# A nanobody on the second PDZ-domain groove of MAGI2: reading the interface residue by residue

The target is a PDZ domain of human membrane-associated guanylate kinase, WW and PDZ domain-containing protein 2 (MAGI2). PDZ domains typically recognise the tails of partner proteins in a groove between a strand and a helix. Everything below, structures and changes in binding alike, comes from a computational model judging predicted interfaces, not from laboratory measurement.

Target sequence: STTLKKSNMGFGFTIIGGDEPDEFLQVKSVIPDGPAAQDGKMETGDVIVYINEVCVLGHTHADVVKLFQSVPIGQSVNLVLCRGY

The binder is a nanobody, numbered sequentially along the chain rather than by an antibody scheme.

Starting design: QVQLVESGGGSVQAGGSLRLSCAASGSVDDLDSMGWYRQAPGKQRELVAAINFFGRLRYADFVKGRFTISRDNAKNTVYLQMNSLKPEDTAVYYCKARESYRAGSYRREDYWGQGTQVTVSS

In the predicted complex, CDR3 lay between the target's strand around Phe13 to Ile16 and its helix from His61 to Phe68. Binder Tyr101 shared backbone hydrogen bonds with Ile15 and packed against Ile15, His61 and Val65. Ala103 made similar backbone bonds with Phe11 and Phe13, while Arg98 and Arg108 formed salt bridges with Asp19. From CDR2, Phe53 covered Lys28, Phe54 sat over Ile16, Gln26, Thr44 and Gly45, and Arg56 and Arg58 paired with Asp22 and Glu20. CDR1 added a hydrogen bond from the backbone of Asp29 to Lys28, and Asp32 rested on Ile16, close to the like-charged Asp19.

## CDR3 between Ile15 and His61

The opening round tested the mutation Y101S. It ranked far better than the starting design and became the incumbent. Tyr101 had used its ring against Ile15, His61 and Val65. Ser101 gave up the Val65 contact but kept the backbone pairing with Ile15 and gained a hydrogen bond to His61, as did Arg108. A small hydroxyl probably suited this spot beside a polar histidine better than a bulky ring.

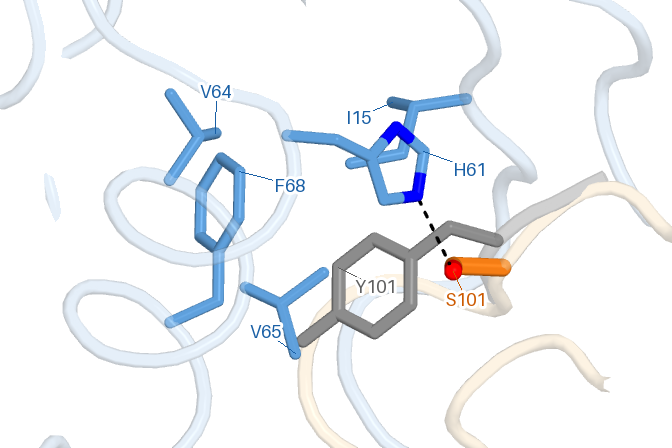
Y101S, with the old side chain in gray, the new one in orange and target residues Ile15, His61, Val64, Val65 and Phe68 in blue. Throughout, dashed lines are the polar contacts of just the one model drawn; the text counts only contacts that most of the models share.

## CDR1 beside Lys28 and Ile16

The next round carried D30S, in CDR1. Predicted binding was far weaker, so the incumbent stayed. Both Asp30 and Ser30 only grazed target Lys28, and the contacts do not account for so large a drop. Losing a negative charge near a positive lysine may have contributed.

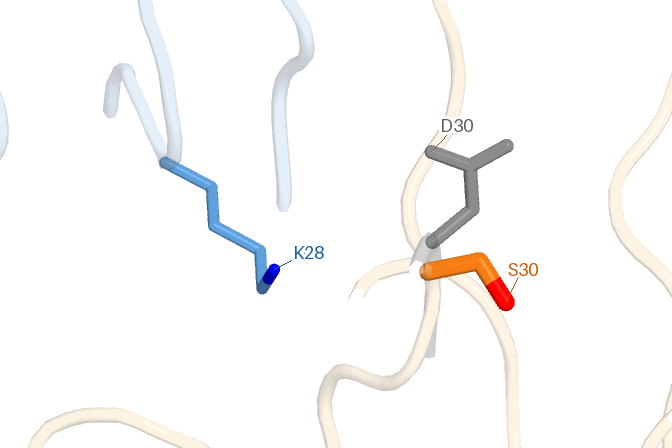
D30S beside target residue Lys28.

D32T + Y106T followed, pairing a CDR1 position with one in CDR3. The double mutant scored far below the incumbent and was set aside. Thr32 still packed on Ile16, and Thr106 made only light contact with Val65 and Gln69, where Tyr106 had lightly touched Gln69. Elsewhere, Ser101 lost its packing on His61 and Ala103 its backbone bond with Phe11. Swapping a large aromatic for a small threonine at 106 may have disturbed CDR3, but the round could not separate the two mutations.

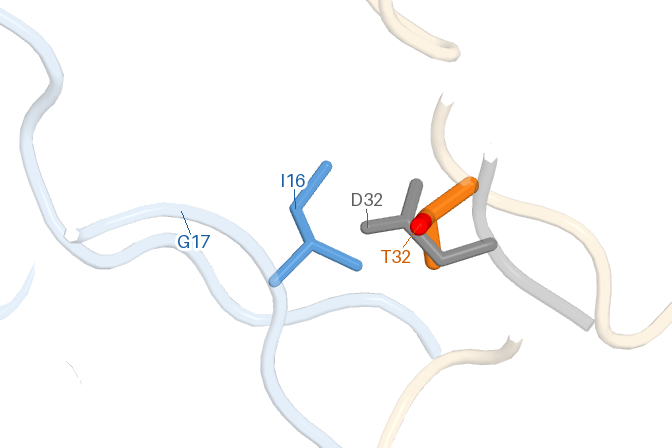
The D32T part of the double mutant, with target residues Ile16 and Gly17.

## CDR3 from Ser100 to Arg108

S100D + S101N changed neighbouring residues in CDR3. The pair was expected to be a far weaker binder than the incumbent, which was retained. Asp100 gained a salt bridge with Lys28 and a hydrogen bond to Thr14, where Ser100 had made only slight contacts. Asn101 kept its hydrogen bonds to Ile15 and His61 but lost the packing on both. The new charge pairing looked favorable on paper, so the amide at 101 was a possible culprit, though not a proven one.

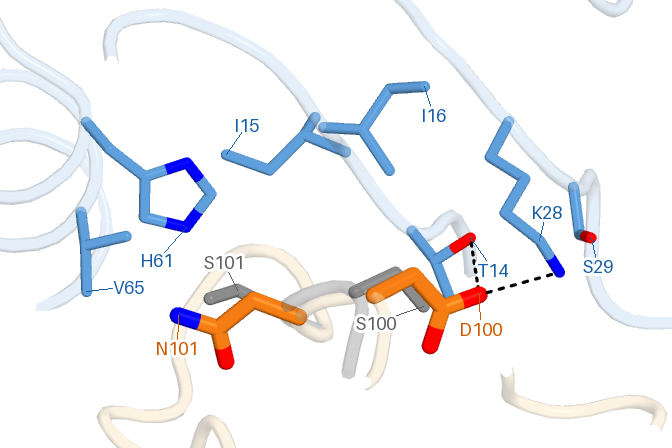
S100D + S101N among target residues Thr14, Ile15, Ile16, Lys28, Ser29, His61 and Val65.

R108Y came next, near the end of CDR3. It ranked far worse, and the incumbent held. Arg108 had formed a salt bridge with Asp19 and both packed on and hydrogen-bonded to His61. With Tyr108 the model could not settle on a reliable placement, so no replacement contacts can be read. Tyrosine carries no positive charge to answer Asp19, which is a likely part of the loss.

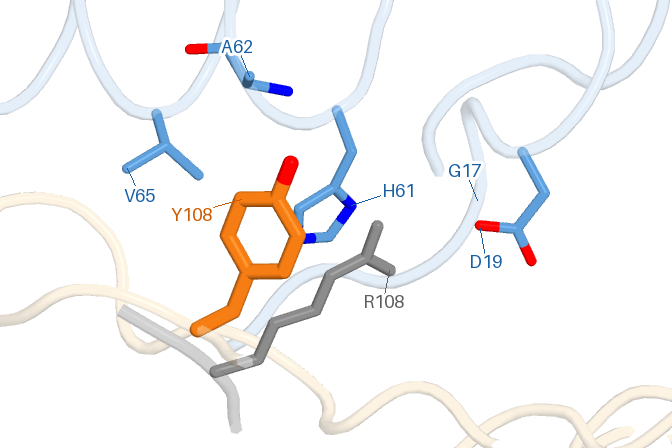
R108Y near target residues Gly17, Asp19, His61, Ala62 and Val65.

S101K then returned to the residue facing His61. Predicted binding was far weaker, and the mutation was dropped. Ser101 had bonded to Ile15 through its backbone and to His61, with packing on both; the lysine version gave no dependable arrangement to compare. A long, charged side chain was probably a poor substitute for a small hydroxyl here.

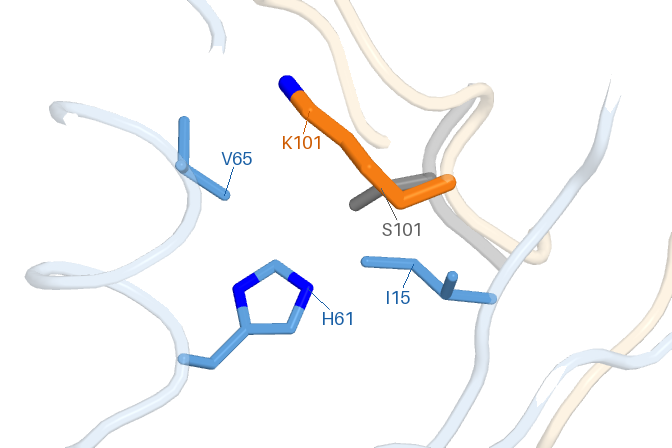
S101K facing target residues Ile15, His61 and Val65.

S101W put a large aromatic at the same position. It scored far below the incumbent, which remained in place. Once more the predicted complex was too uncertain to show what replaced serine's contacts with Ile15 and His61. The sheer size of tryptophan is the simplest suspect.

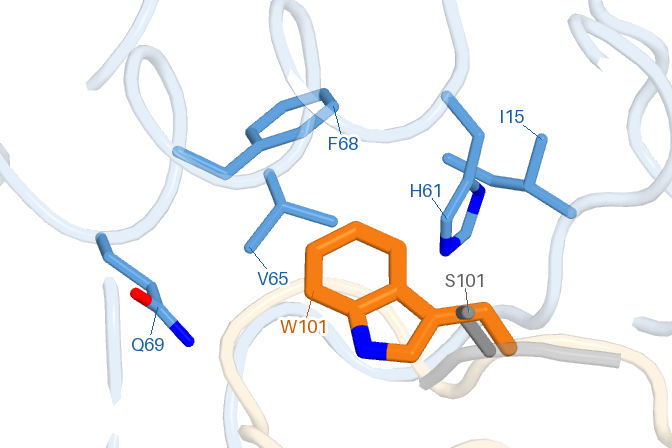
S101W with target residues Ile15, His61, Val65, Phe68 and Gln69.

S100D + R107D placed two acids in CDR3 while leaving Ser101 alone. This combination ranked better and became the new incumbent. Asp100 again formed a salt bridge with Lys28, bonded to Thr14 and packed on both, replacing serine's faint contacts. At 107, both the old arginine and the new aspartate packed on Val65. The charge match with Lys28 plausibly helped, but the gain belongs to the pair, since neither mutation was tested alone.

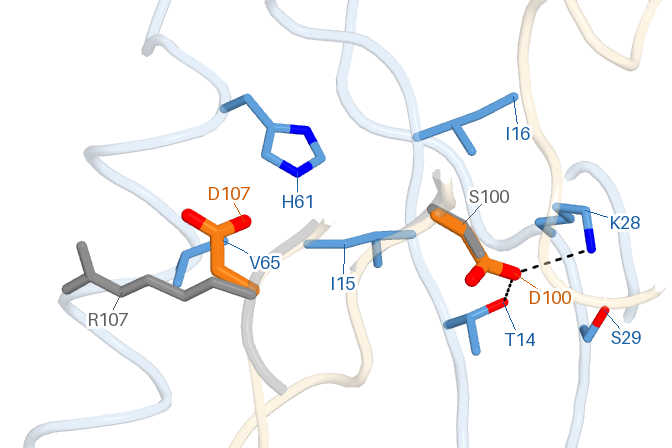
S100D + R107D, with target residues Thr14, Ile15, Ile16, Lys28, Ser29, His61 and Val65.

S101T was tried on this new background. It ranked level with the incumbent, which was kept. Thr101 retained the backbone pairing with Ile15 and the hydrogen bond to His61, but packed on Ile15 instead of His61; Asp107 lost its packing on Val65. Threonine is still small and still carries a hydroxyl, which may be why little changed.

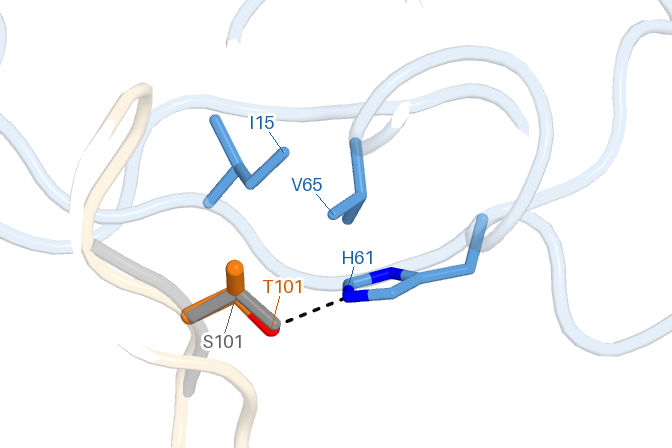
S101T beside target residues Ile15, His61 and Val65.

## CDR2 over Lys28 and the middle of CDR3

F53L + R102H joined a CDR2 mutation to one in CDR3. The double mutant was expected to be a far weaker binder, and the incumbent stood. Leu53 still covered Lys28, as Phe53 had. His102 moved from arginine's contact with Ile31 to Thr14, while Ala103 lost its backbone bond with Phe11 and Asp107 its packing on Val65. Tyr106 gained contacts with Ala62 and Val65. The shorter histidine's different reach may have mattered, but the mutations were not separated.

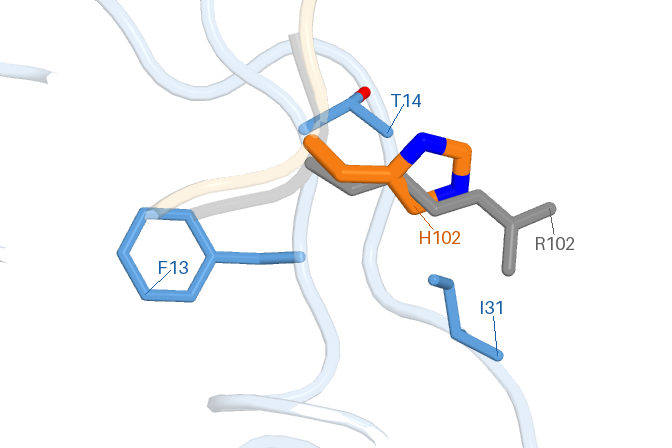
The R102H part of the double mutant, with target residues Phe13, Thr14 and Ile31.

S101Q + Y106Q placed two glutamines in CDR3. Predicted binding was far weaker, leaving the incumbent unchanged. Gln101 kept the bonds to Ile15 and His61 and even packed on Ile15, His61 and Val65. Gln106 had no lasting target contact, where Tyr106 had brushed Gln69. Arg102 lost Ile31 and Asp107 lost Val65, although Ala103 gained packing on Phe11. More contact at 101 did not rescue the design; the extra length and amide of glutamine may have been unwelcome there, with the share of Y106Q unknown.

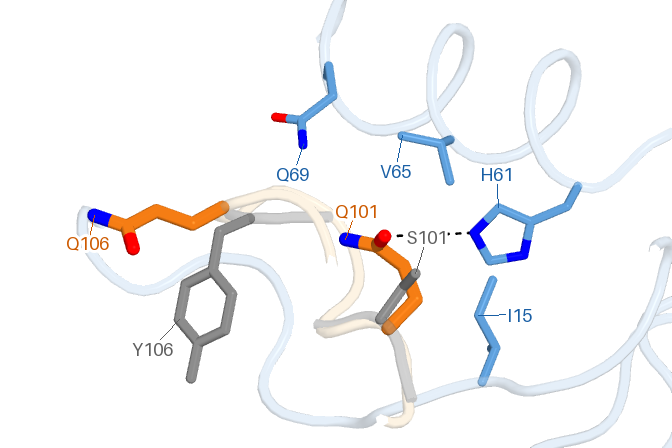
S101Q + Y106Q, with target residues Ile15, His61, Val65 and Gln69.

S101N was now tested by itself. It ranked far worse, and the incumbent remained. Asn101 preserved the bonds to Ile15 and His61 but lost serine's packing on His61. Ala103 also lost its backbone bond with Phe11, and Asp107 its packing on Val65. An amide appears to be a poor stand-in for the hydroxyl even at modest size, and this supports the earlier suspicion about asparagine alongside S100D.

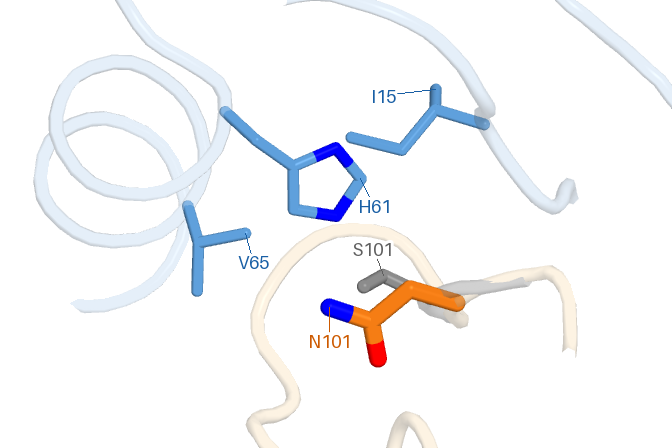
S101N near target residues Ile15, His61 and Val65.

F53V altered only the CDR2 residue above Lys28. It scored about the same as the incumbent, which was kept. Val53 packed on Lys28 just as Phe53 had, so an aromatic ring seems unnecessary for this contact.

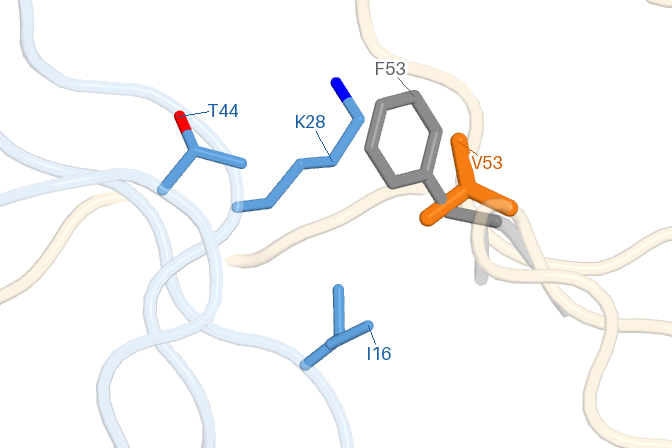
F53V over target residues Ile16, Lys28 and Thr44.

D100S + G104R removed one CDR3 acid and introduced an arginine farther along the loop. The pair scored far below the incumbent and was not adopted. Ser100 still touched Lys28 but lost the salt bridge and the bond to Thr14. Arg104 packed on Met9, where Gly104 had made only light contacts. Arg102, Ala103 and Asp107 lost contacts with Ile31, Phe11 and Val65 respectively, while Tyr106 gained Val65. Losing the charge pairing is a reasonable partial explanation, but the arginine could equally have done harm.

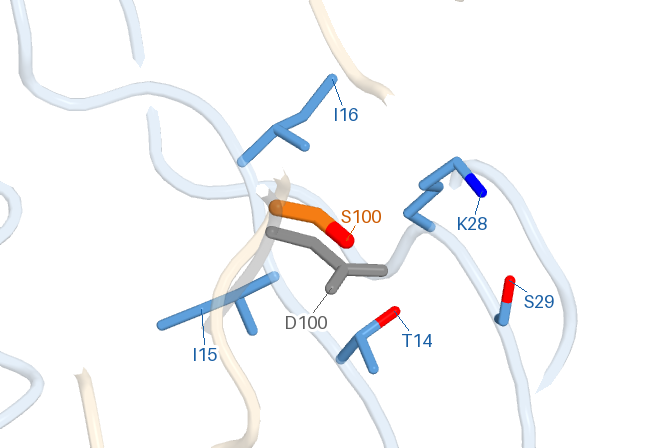
The D100S part of the double mutant, with target residues Thr14, Ile15, Ile16, Lys28 and Ser29.

G104R + D107E kept Asp100 and changed two other CDR3 residues. Predicted binding was again far weaker, and the incumbent stayed. Arg104 packed on Asn8 and Met9, but Glu107 lost aspartate's contact with Val65. Arg102 lost Ile31, and Ala103 gave up its backbone bond with Phe11 and its packing on Phe68. New contacts from Ala103 to Gly12 and from Tyr106 to Ile15 and Val65 did not compensate. Bulk in place of glycine may have displaced the loop, though the glutamate cannot be cleared.

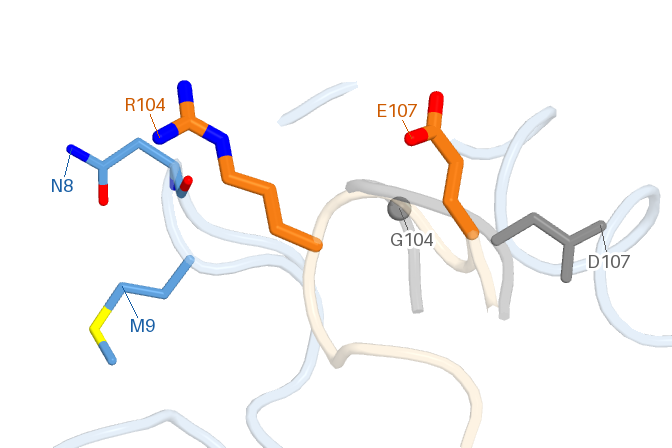
G104R + D107E, with the old binder laid onto the new pose and target residues Asn8 and Met9 drawn.

## Around Ile16, His61 and Lys28

D32A revisited CDR1. It ranked on a par with the incumbent, which was retained. Ala32 still packed on Ile16, so the contact evidently did not need a charged group. Removing the acid near Asp19 brought no visible benefit either.

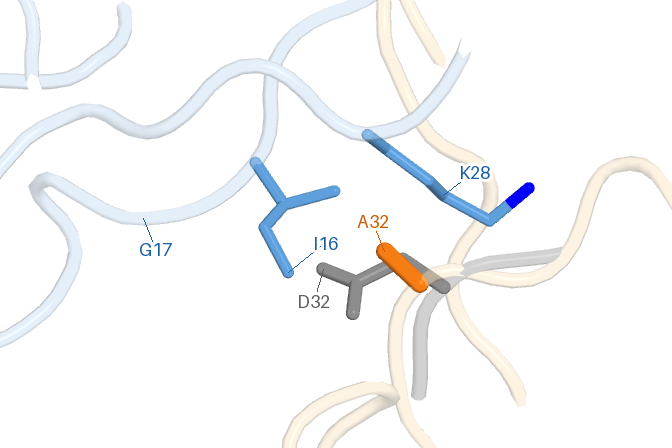
D32A with target residues Ile16, Gly17 and Lys28.

S101Y restored the original tyrosine in the current background. It ranked worse, and serine was kept. Tyr101 packed on Ile15, His61 and Val65 and kept its backbone pairing with Ile15, but lost the hydrogen bond to His61. Arg102 gained Thr14 and Asp107 a hydrogen bond to His61. As in the opening round, a small hydroxyl seems to have suited the site better than a broad ring.

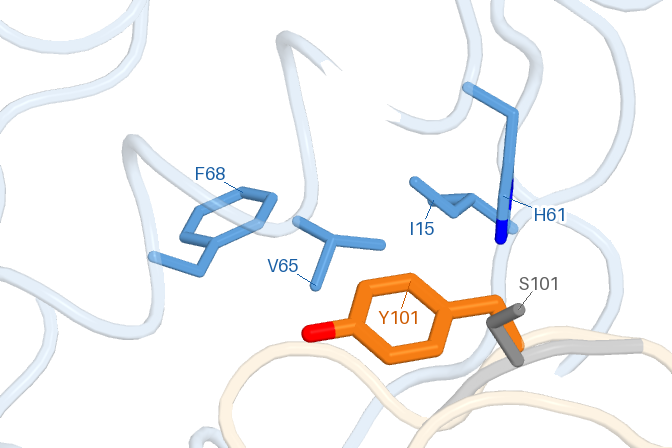
S101Y among target residues Ile15, His61, Val65 and Phe68.

D107N neutralised the acid near the helix. Its predicted binding was essentially unchanged, and the incumbent stayed. Asn107 made only light contact with His61 and Val65, where Asp107 had packed on Val65. The negative charge therefore appears dispensable here.

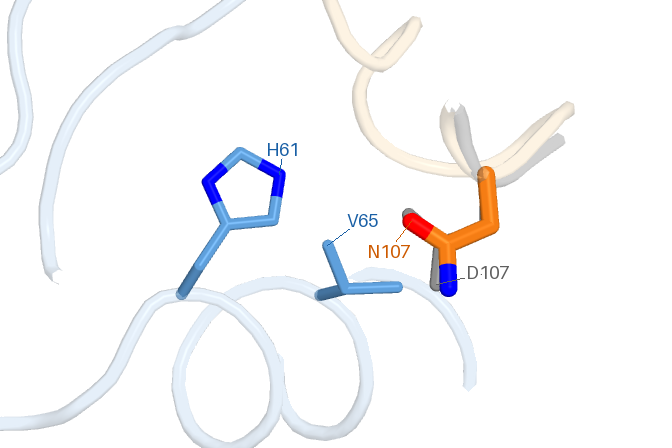
D107N facing target residues His61 and Val65.

F53H put histidine above Lys28. It scored level with the incumbent, which again was kept. His53 still packed on Lys28, consistent with a position that tolerates different side chains as long as that contact survives.

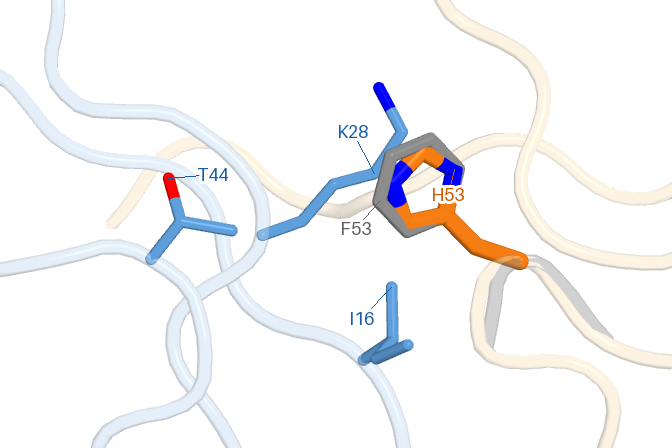
F53H over target residues Ile16, Lys28 and Thr44.

The best design overall was therefore the starting nanobody carrying Y101S + S100D + R107D, predicted to bind far more strongly than the original.

Final design: QVQLVESGGGSVQAGGSLRLSCAASGSVDDLDSMGWYRQAPGKQRELVAAINFFGRLRYADFVKGRFTISRDNAKNTVYLQMNSLKPEDTAVYYCKAREDSRAGSYDREDYWGQGTQVTVSS

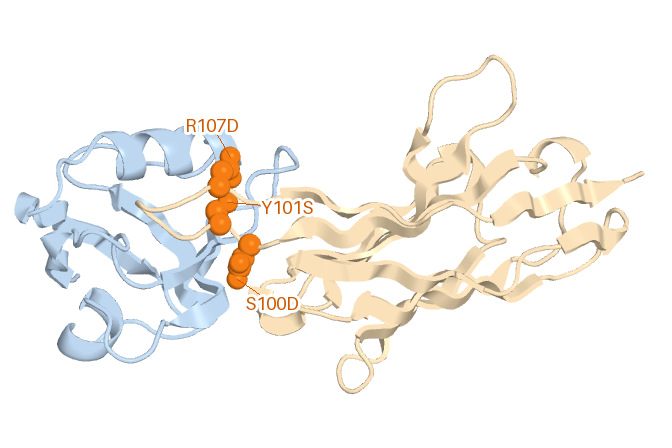
The whole final complex, with the target in pale blue, the binder in pale orange and the side chains that differ from the start as orange spheres.

## What this target wants from a binder

The predictions favor a small hydroxyl side chain at binder position 101, beside Ile15 and His61. Serine and threonine ranked alike; tyrosine was worse, and asparagine, lysine and tryptophan were far worse. Glutamine also failed, though only alongside Y106Q. Retaining hydrogen bonds, or adding packing, was not enough to make a side chain suitable there.

Arg108 is worth keeping for its positive charge towards Asp19 and its contacts with His61. An acid at 100 is a promising match for Lys28, but its benefit was never isolated from R107D. Position 107 accepted aspartate or asparagine equally. Asp30 also deserves to be kept, even though its contacts do not explain why.

Gly104, Arg102 and Tyr106 are best left alone for now: every design that changed them fell far behind, but always with a second mutation present. By contrast, position 53 accepted phenylalanine, valine or histidine over Lys28, and position 32 accepted aspartate or alanine over Ile16.

The remaining framework of contacts was never tested by mutation: Phe54 over Ile16 and its neighbours, Arg56 and Arg58 towards Asp22 and Glu20, Arg98 towards Asp19, and the backbone bonds of Asp29, Ala103 and Ser105. It is sensible to preserve them while exploring elsewhere, and to avoid bulk or amides at 101 and the loss of positive charge at 108.